Engineer: The target is a bacterial GIY-YIG nuclease family protein, with this sequence: MARRFVGLTDDPARREQDHNNPKDWKQRTFATEDEARRWMKELLEDPEFETGAGDRGWRYGYTYTIRPWTRE

The starting nanobody, numbered sequentially along its chain, is: QVQLQESGGGLVQAGGSLRLSCAAAGRTDDILAMGWFRQAPGKEREFVGTMGWSTGITYYADSVKGRFIISRDNAKNTVYLQMNSLKPEDTAVYYCAARVLSRVSASGYAYWGQGTQVTVSS

The two are predicted to dock like this:
Amino acid sequence: MARRFVGLTDDPARREQDHNNPKDWKQRTFATEDEARRWMKELLEDPEFETGAGDRGWRYGYTYTIRPWTRE
Amino acid sequence: QVQLQESGGGLVQAGGSLRLSCAAAGRTDDILAMGWFRQAPGKEREFVGTMGWSTGITYYADSVKGRFIISRDNAKNTVYLQMNSLKPEDTAVYYCAARVLSRVSASGYAYWGQGTQVTVSS
């Protein structure tokens, strides 16, 4: 069962480093906080996705595949 | 908080069918998904399937695909597990669990029912 991580941040470059530089990082932007949080909530309904302690911010959403070397 | 109560377990012959129910109460607006798990004697608990609360999309373990169907009552906070073509290997305590969003931690299956026994005789 592949596990994927989803999160929100205002600083994607720093956040990617916090997660130990996943190889398949993908990101998008949002116009509003409500849009961002709805996007993340719907992904989390899929059991393949999980999240962790949140970062501050919401303007960027991101996903990556959890690997033995990634930090969640 | 979310409270979950399973019902519908029992004894059934192999090849038969049984439907489990899971009623959710409390703060159900935080639910992301309702899931079913099972644990046979001497084994680790295993994932059976889940349904997204708003999307309605279902996901199943390979061992039950095509035989088990998760549904929900449109008007109620109740999720069902329809178990068809039952095998002795399906014998277990079945648990309902709720996945919820947390502001400060990963969403996991934070709330669990007490379980209902399903026994499939040969």
């Amino acid at each position: 069962m592949a596990r994927r991580f989803v999160g929100l941040t205002d600083d994607p470059a720093r956040r990617e480093q916090d997660h130990n530089n996943p190889k398949d990082w993908k990101q998008r932007t949002f116009a509003t906080e409500d849009e961002a949080r709805r996007w993340m909530k719907e992904l989390l309904e899929d059991p393949e996705f999980e999240t962790g302690a949140g970062d501050r911010g919401w303007r960027y959403g991101y996903t990556y595949t959890i690997r033995p070397w990634t930090r969640e | 908080q979310v409270q979950l109560q399973e019902s519908g377990g029992g004894l059934v012959q192999a090849g038969g069918s049984l439907r489990l129910s899971c009623a959710a109460a409390g703060r159900t607006d935080d639910i992301l998904a309702m899931g079913w798990f099972r644990q046979a004697p001497g084994k680790e608990r295993e994932f059976v399937g889940t349904m997204g609360w708003s999307t309605g999309i279902t996901y199943y373990a390979d061992s039950v695909k095509g035989r088990f169907i998760i549904s929900r009552d449109n008007a109620k906070n109740t999720v069902y597990l329809q178990m068809n073509s039952l095998k002795p290997e399906d014998t277990a305590v079945y648990y309902c669990a709720a996945r919820v969003l947390s502001r400060v931690s990963a969403s996991g299956y934070a709330y669990w029912g007490q379980g209902t026994q399903v026994t499939v005789s040969s």

Analyst: The structures and binding effects are all computed estimates that experiments would have to confirm.

Engineer: The first mutant carries S54->T and Y59->W in the binder's CDR2. S54 hydrogen-bonds to target E45, and Y59 rests against target D46 and P47. Does the pair strengthen binding?

Analyst: Yes, predicted binding improves, and this mutant replaces the starting design as the reference. T54 keeps the bonds to E45 and adds one to target K41, while W59 extends its contact to E45. A retained hydroxyl and a broader ring could both help, so neither mutation gets sole credit.

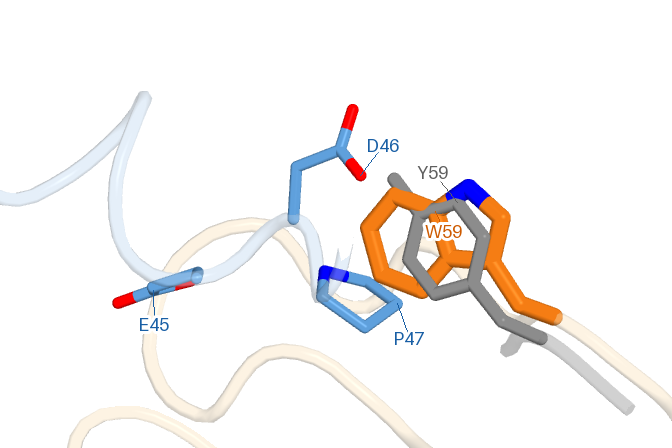
Y59->W beside target E45, D46 and P47, with the old side chain gray, the new one orange and target residues blue. Dashes in these pictures mark polar contacts in a single prediction; the description keeps to bonds found in a majority of the models.

Engineer: Consider T55->A in CDR2. The threonine leans on target E42 and bonds to E45 through both backbone and side chain. Does that raise, lower or preserve binding?

Analyst: It lowers predicted binding. A55 retains only the backbone bond, and binder T54 loses its bond to target K41. Alanine has no hydroxyl to offer the glutamate, which probably explains the drop.

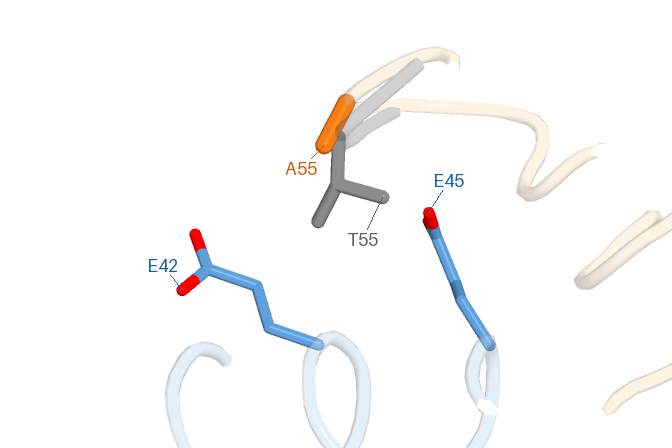
T55->A with target E42 and E45.

Engineer: Next come L32->F in CDR1 and G52->L in CDR2. L32 lies against target K41, L44 and E45, and binder G52 grazes E45. Is my colleague right that this mutant binds more poorly than the reference?

Analyst: Yes, it is predicted to be far poorer, with no reliable placement on the target. Both mutations add bulk near the same target helix, so crowding is plausible, but this pair cannot show which is responsible.

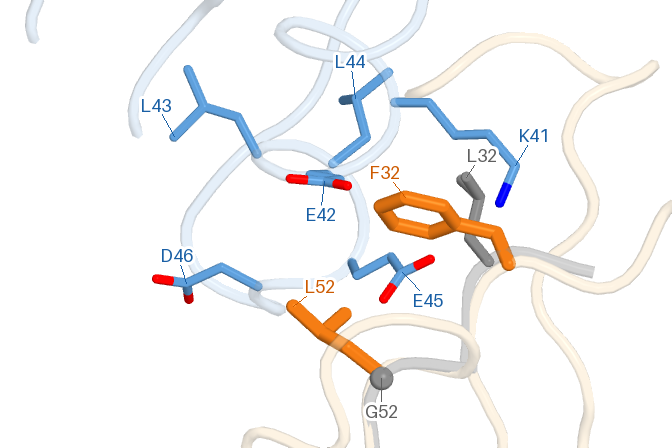
L32->F and G52->L laid onto the reference pose, with target K41 through D46.

Engineer: Choose a label for G52->E with S105->T: beneficial, detrimental or neutral. Binder G52 skims target E45, and S105, in CDR3, skims target T51.

Analyst: Strongly detrimental in the prediction, and the bound arrangement is uncertain. Glutamate would bring bulk and negative charge near the acidic E45, though S105->T may contribute too.

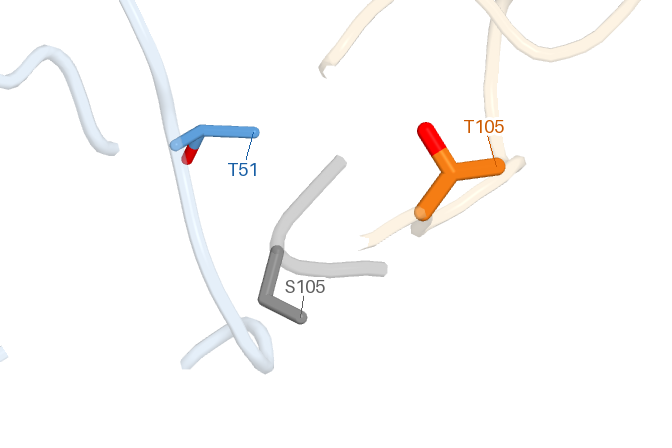
S105->T laid onto the reference pose, with target T51.

Engineer: Is the mutant with I31->V and G52->H a poorer binder? I31, in CDR1, brushes target K41, and binder G52 has its light contact with E45.

Analyst: Yes, a much poorer one as modelled, again without a trustworthy pose. Valine only trims a peripheral side chain, so suspicion falls on replacing the glycine, the feature these three mutants share.

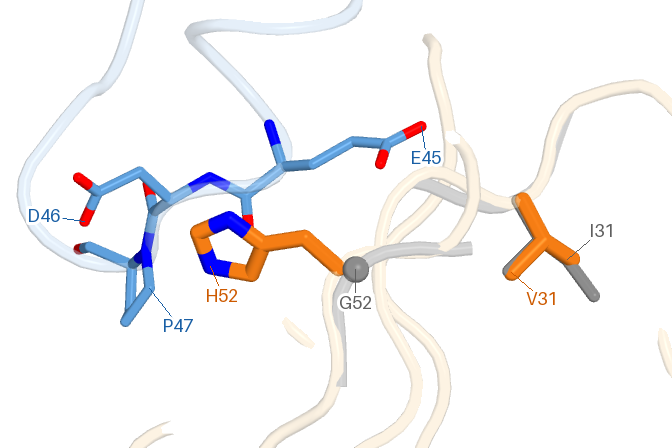
G52->H and I31->V laid onto the reference pose, with target E45, D46 and P47.

Engineer: Does G52->K alone strengthen binding? It puts a positive side chain where the binder's glycine just reaches target E45.

Analyst: No, predicted binding gets far weaker, and no dependable pose emerges. This mutation suffices by itself, despite a charge that complements E45. The site probably lacks room for a large side chain, or CDR2 needs a backbone shape that glycine allows.

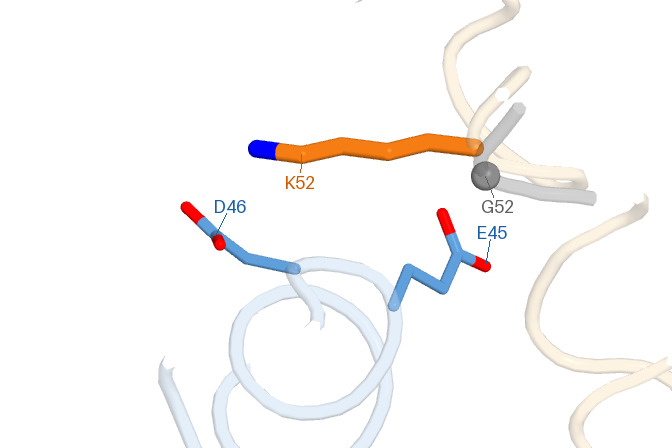
G52->K with target E45 and D46.

Engineer: Consider A106->G in CDR3, where the alanine has no consistent contact with the target. Does binding rise, fall or hold?

Analyst: It rises greatly in the prediction, making this the new reference. G106 lightly meets target T51, G52 and A53, but the main gains are nearby. Binder S107 now bonds to the backbone of target T51 through its own backbone and side chain, and binder L101 settles against target L44. Removing the methyl group probably gives CDR3 the room or flexibility to lie along the target loop.

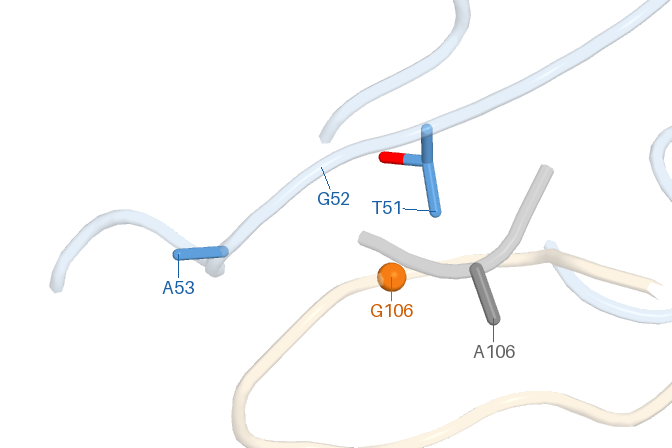
A106->G with target T51, G52 and A53, the old binder laid onto the new pose.

Engineer: My colleague expects S107->N to bind more poorly than this reference. It replaces the serine bonded to the backbone of target T51. Is that so?

Analyst: Yes, the prediction agrees. N107 bonds to the backbone of target F49 and rests on E50 instead, while the T51 bonds and binder L101's contact with L44 disappear. Asparagine is also polar, but its larger size seems to displace the loop.

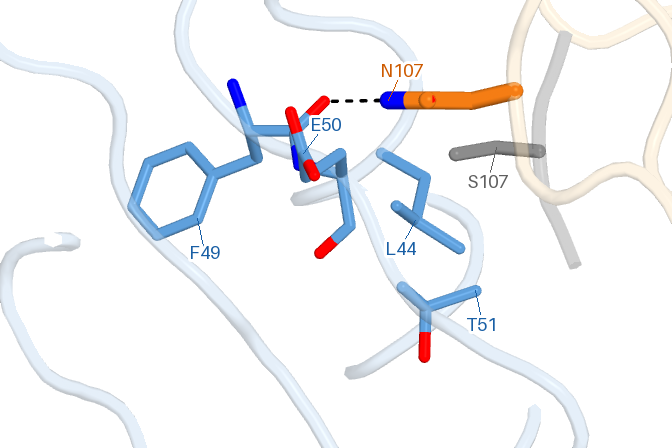
S107->N with target L44, F49, E50 and T51.

Engineer: Which label fits W59->D: beneficial, detrimental or neutral? The tryptophan covers target E45, D46 and P47.

Analyst: Detrimental, by the computed result. D59 reaches only P47, and a new backbone bond between binder R103 and target G54 does not compensate. The likely costs are lost ring surface and a negative charge near two acidic target residues.

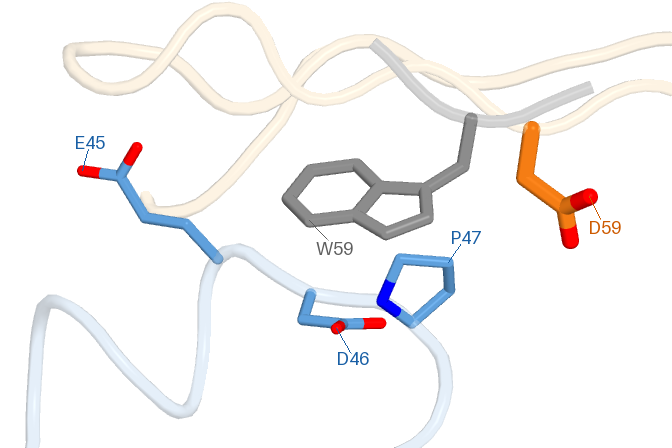
W59->D with target E45, D46 and P47.

Engineer: Do G106->R and S107->E together make a poorer binder? G106 brushes target T51, G52 and A53, and S107 bonds to T51.

Analyst: Yes, predicted binding is far poorer. R106 only grazes target R3 and E50, E107 makes no lasting contact, and binder L101 leaves L44. Binder L32 gains contact with target E45, and binder R99 a bond to the D46 backbone, but the long charged side chains apparently spoil CDR3's close fit. Their separate effects are unresolved.

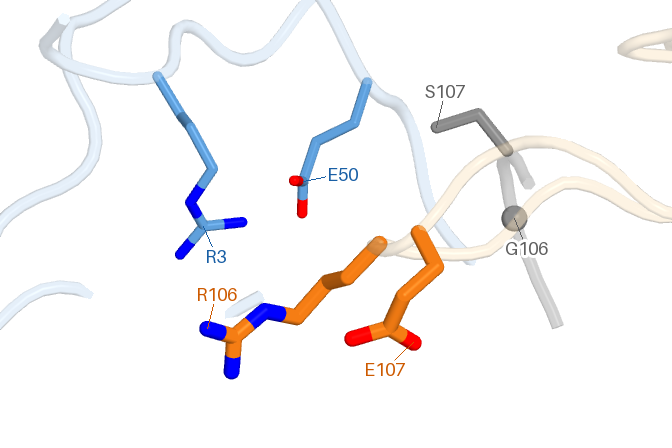
G106->R and S107->E with target R3 and E50, the old binder laid onto the new pose.

Engineer: Does L32->K with G106->H strengthen binding? L32 sits against target K41 and L44, and G106 skirts the target loop from T51 to A53.

Analyst: No, binding is expected to be much weaker. K32 contacts L44 and E45, and H106 only brushes T51. In the binder, R99 trades its bond to the target F49 backbone for one to E45, L101 shifts from target L44 to K41, and S107 loses its backbone-to-backbone bond with T51. Bulk at 106 could explain this rearrangement, but so might the new charge at 32.

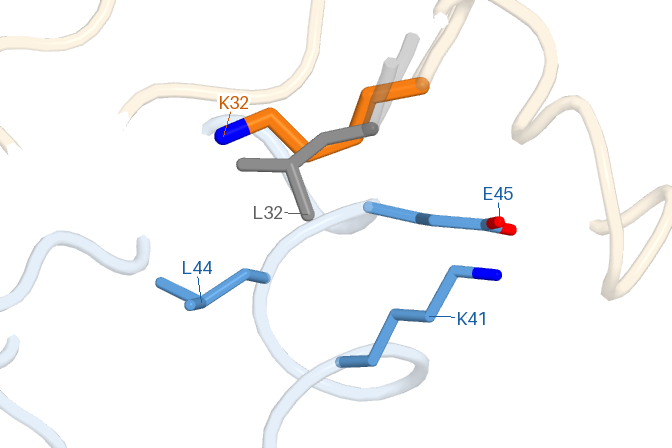
L32->K with target K41, L44 and E45.

Engineer: Consider R99->I in CDR3. The arginine hydrogen-bonds to the backbone of target L44 and F49. Is binding raised, lowered or preserved?

Analyst: Sharply lowered, the prediction says. I99 has no stable contact, binder T50 leaves target P47, and S107 loses its bonds to T51. Binder L32 gains contact with target E45, and S105 a backbone bond to target A53, without making up the loss. Arginine can reach backbone carbonyls and donate hydrogen bonds, as isoleucine's side chain cannot, so it probably anchors the surrounding contacts.

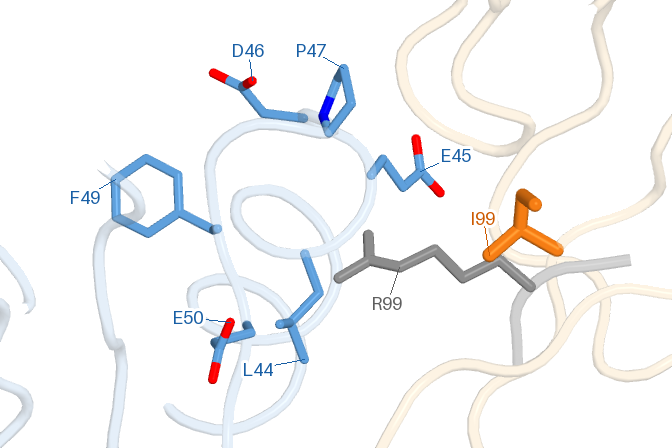
R99->I with target L44 through P47, F49 and E50.

Engineer: My colleague thinks D29->Q weakens binding. This CDR1 aspartate makes only slight contact with target K41. Do you agree?

Analyst: No, predicted binding is comparable, and the reference stays. Q29 has no persistent target contact, which suggests that the aspartate's charge adds little at this edge of the interface.

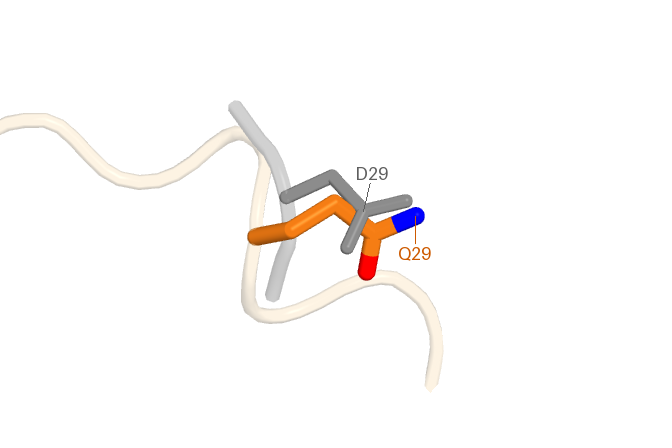
D29->Q, with no target residue close enough to draw.

Engineer: Label I31->F with S107->H as beneficial, detrimental or neutral. I31 grazes target K41, and S107 bonds to the T51 backbone.

Analyst: Detrimental, as modelled. F31 still only grazes K41, H107 finds no regular partner, and binder L101 loses L44. The resemblance to S107->N suggests that position 107 needs a small side chain, although I31->F is not tested separately.

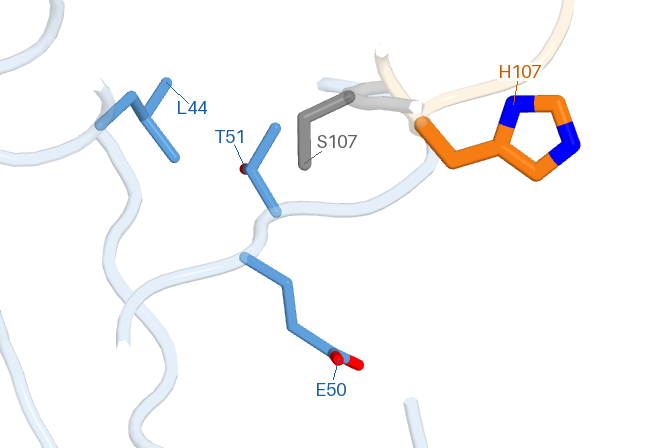
S107->H with target L44, E50 and T51.

Engineer: Is the mutant with T50->V and R99->V a poorer binder? Binder T50, in CDR2, rests against target P47, and R99 holds the backbone of L44 and F49.

Analyst: Yes, far poorer in the prediction, with no credible pose. Losing arginine's hydrogen bonds is a likely cause, given R99->I, but the effect of removing T50's hydroxyl remains unknown.

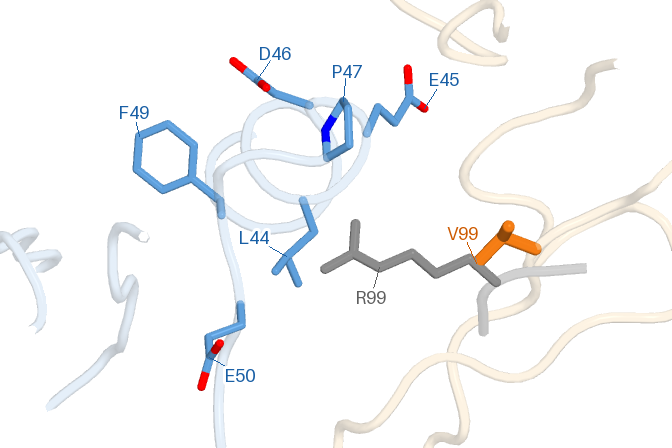
R99->V with target L44 through P47, F49 and E50.

Engineer: Does W53->E with S105->H strengthen binding? W53, in CDR2, bonds to target E45 through its backbone, and S105 skims target T51, G52 and A53.

Analyst: Yes, predicted binding strengthens, and this becomes the reference. Binder E53 keeps the backbone bond, H105 keeps the light contacts, and binder R103 gains a backbone bond to target G54. That bond also appears in the weaker W59->D mutant, so the contacts do not fully explain the gain, and neither mutation can be singled out.

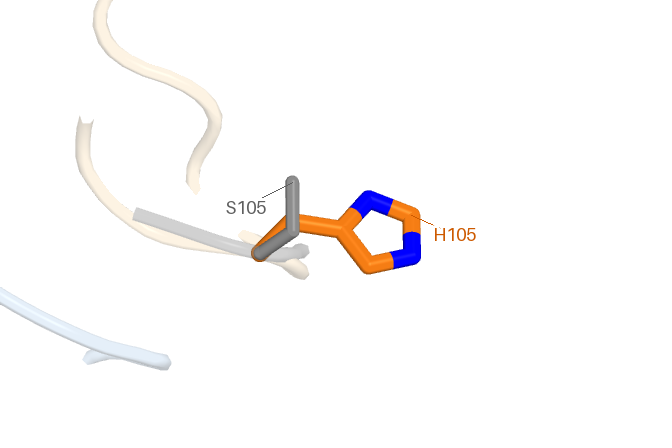
S105->H, with no target residue close enough to draw.

Engineer: Consider G52->L alone, at the binder glycine that still grazes target E45. Does it raise, lower or preserve binding?

Analyst: It lowers predicted binding greatly and leaves the pose unresolved. Leucine therefore does harm without L32->F. Hydrophobic, acidic, basic and aromatic replacements all accompany large drops, which points to space or backbone shape as the constraint.

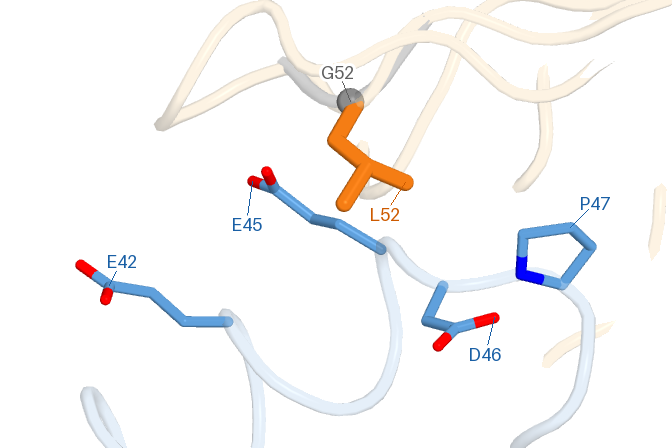
G52->L laid onto the reference pose, with target E42, E45, D46 and P47.

Engineer: Which design is best overall?

Analyst: The one carrying W53->E, S54->T, Y59->W, S105->H and A106->G. It is predicted to bind far better than the starting nanobody, with a confidently modelled interface. Its sequence is: QVQLQESGGGLVQAGGSLRLSCAAAGRTDDILAMGWFRQAPGKEREFVGTMGETTGITWYADSVKGRFIISRDNAKNTVYLQMNSLKPEDTAVYYCAARVLSRVHGSGYAYWGQGTQVTVSS

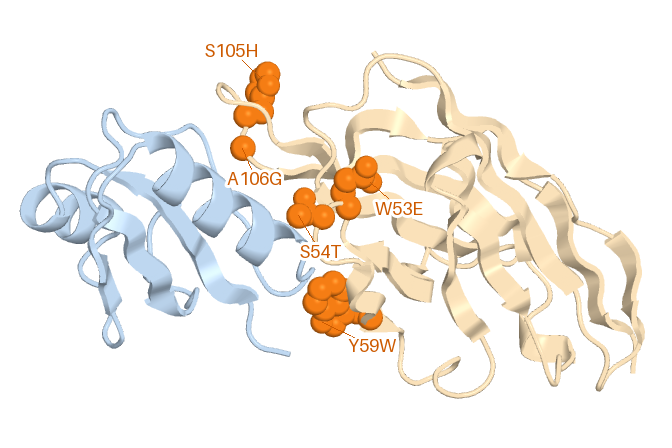
The whole final complex, with the target pale blue, the binder pale orange and side chains that differ from the start as orange spheres.

Engineer: What does this target want from a binder?

Analyst: The predictions favor a close fit to the target's helix end around K41 to E45 and the following loop through G54. Target E45 takes hydrogen bonds from the binder's backbone at 53 to 55 and from the hydroxyls of T54 and T55. A broad aromatic at binder position 59 covers target E45 to P47, with binder T50 also against P47, while binder leucines 32 and 101 meet target L44.

In CDR3, the predictions favor arginine at 99 to reach the backbone of target L44 and F49, glycine at 106 for a close approach, and serine at 107 to bond to the T51 backbone. Binder R103 adds a backbone bond to target G54, though it sits near the like charge of target R37. Binder position 29 appears more tolerant.

They argue against large side chains in place of binder G52, bulk at 106 or 107, aspartate at 59, removing the hydroxyl at 55, and short hydrophobic residues at 99.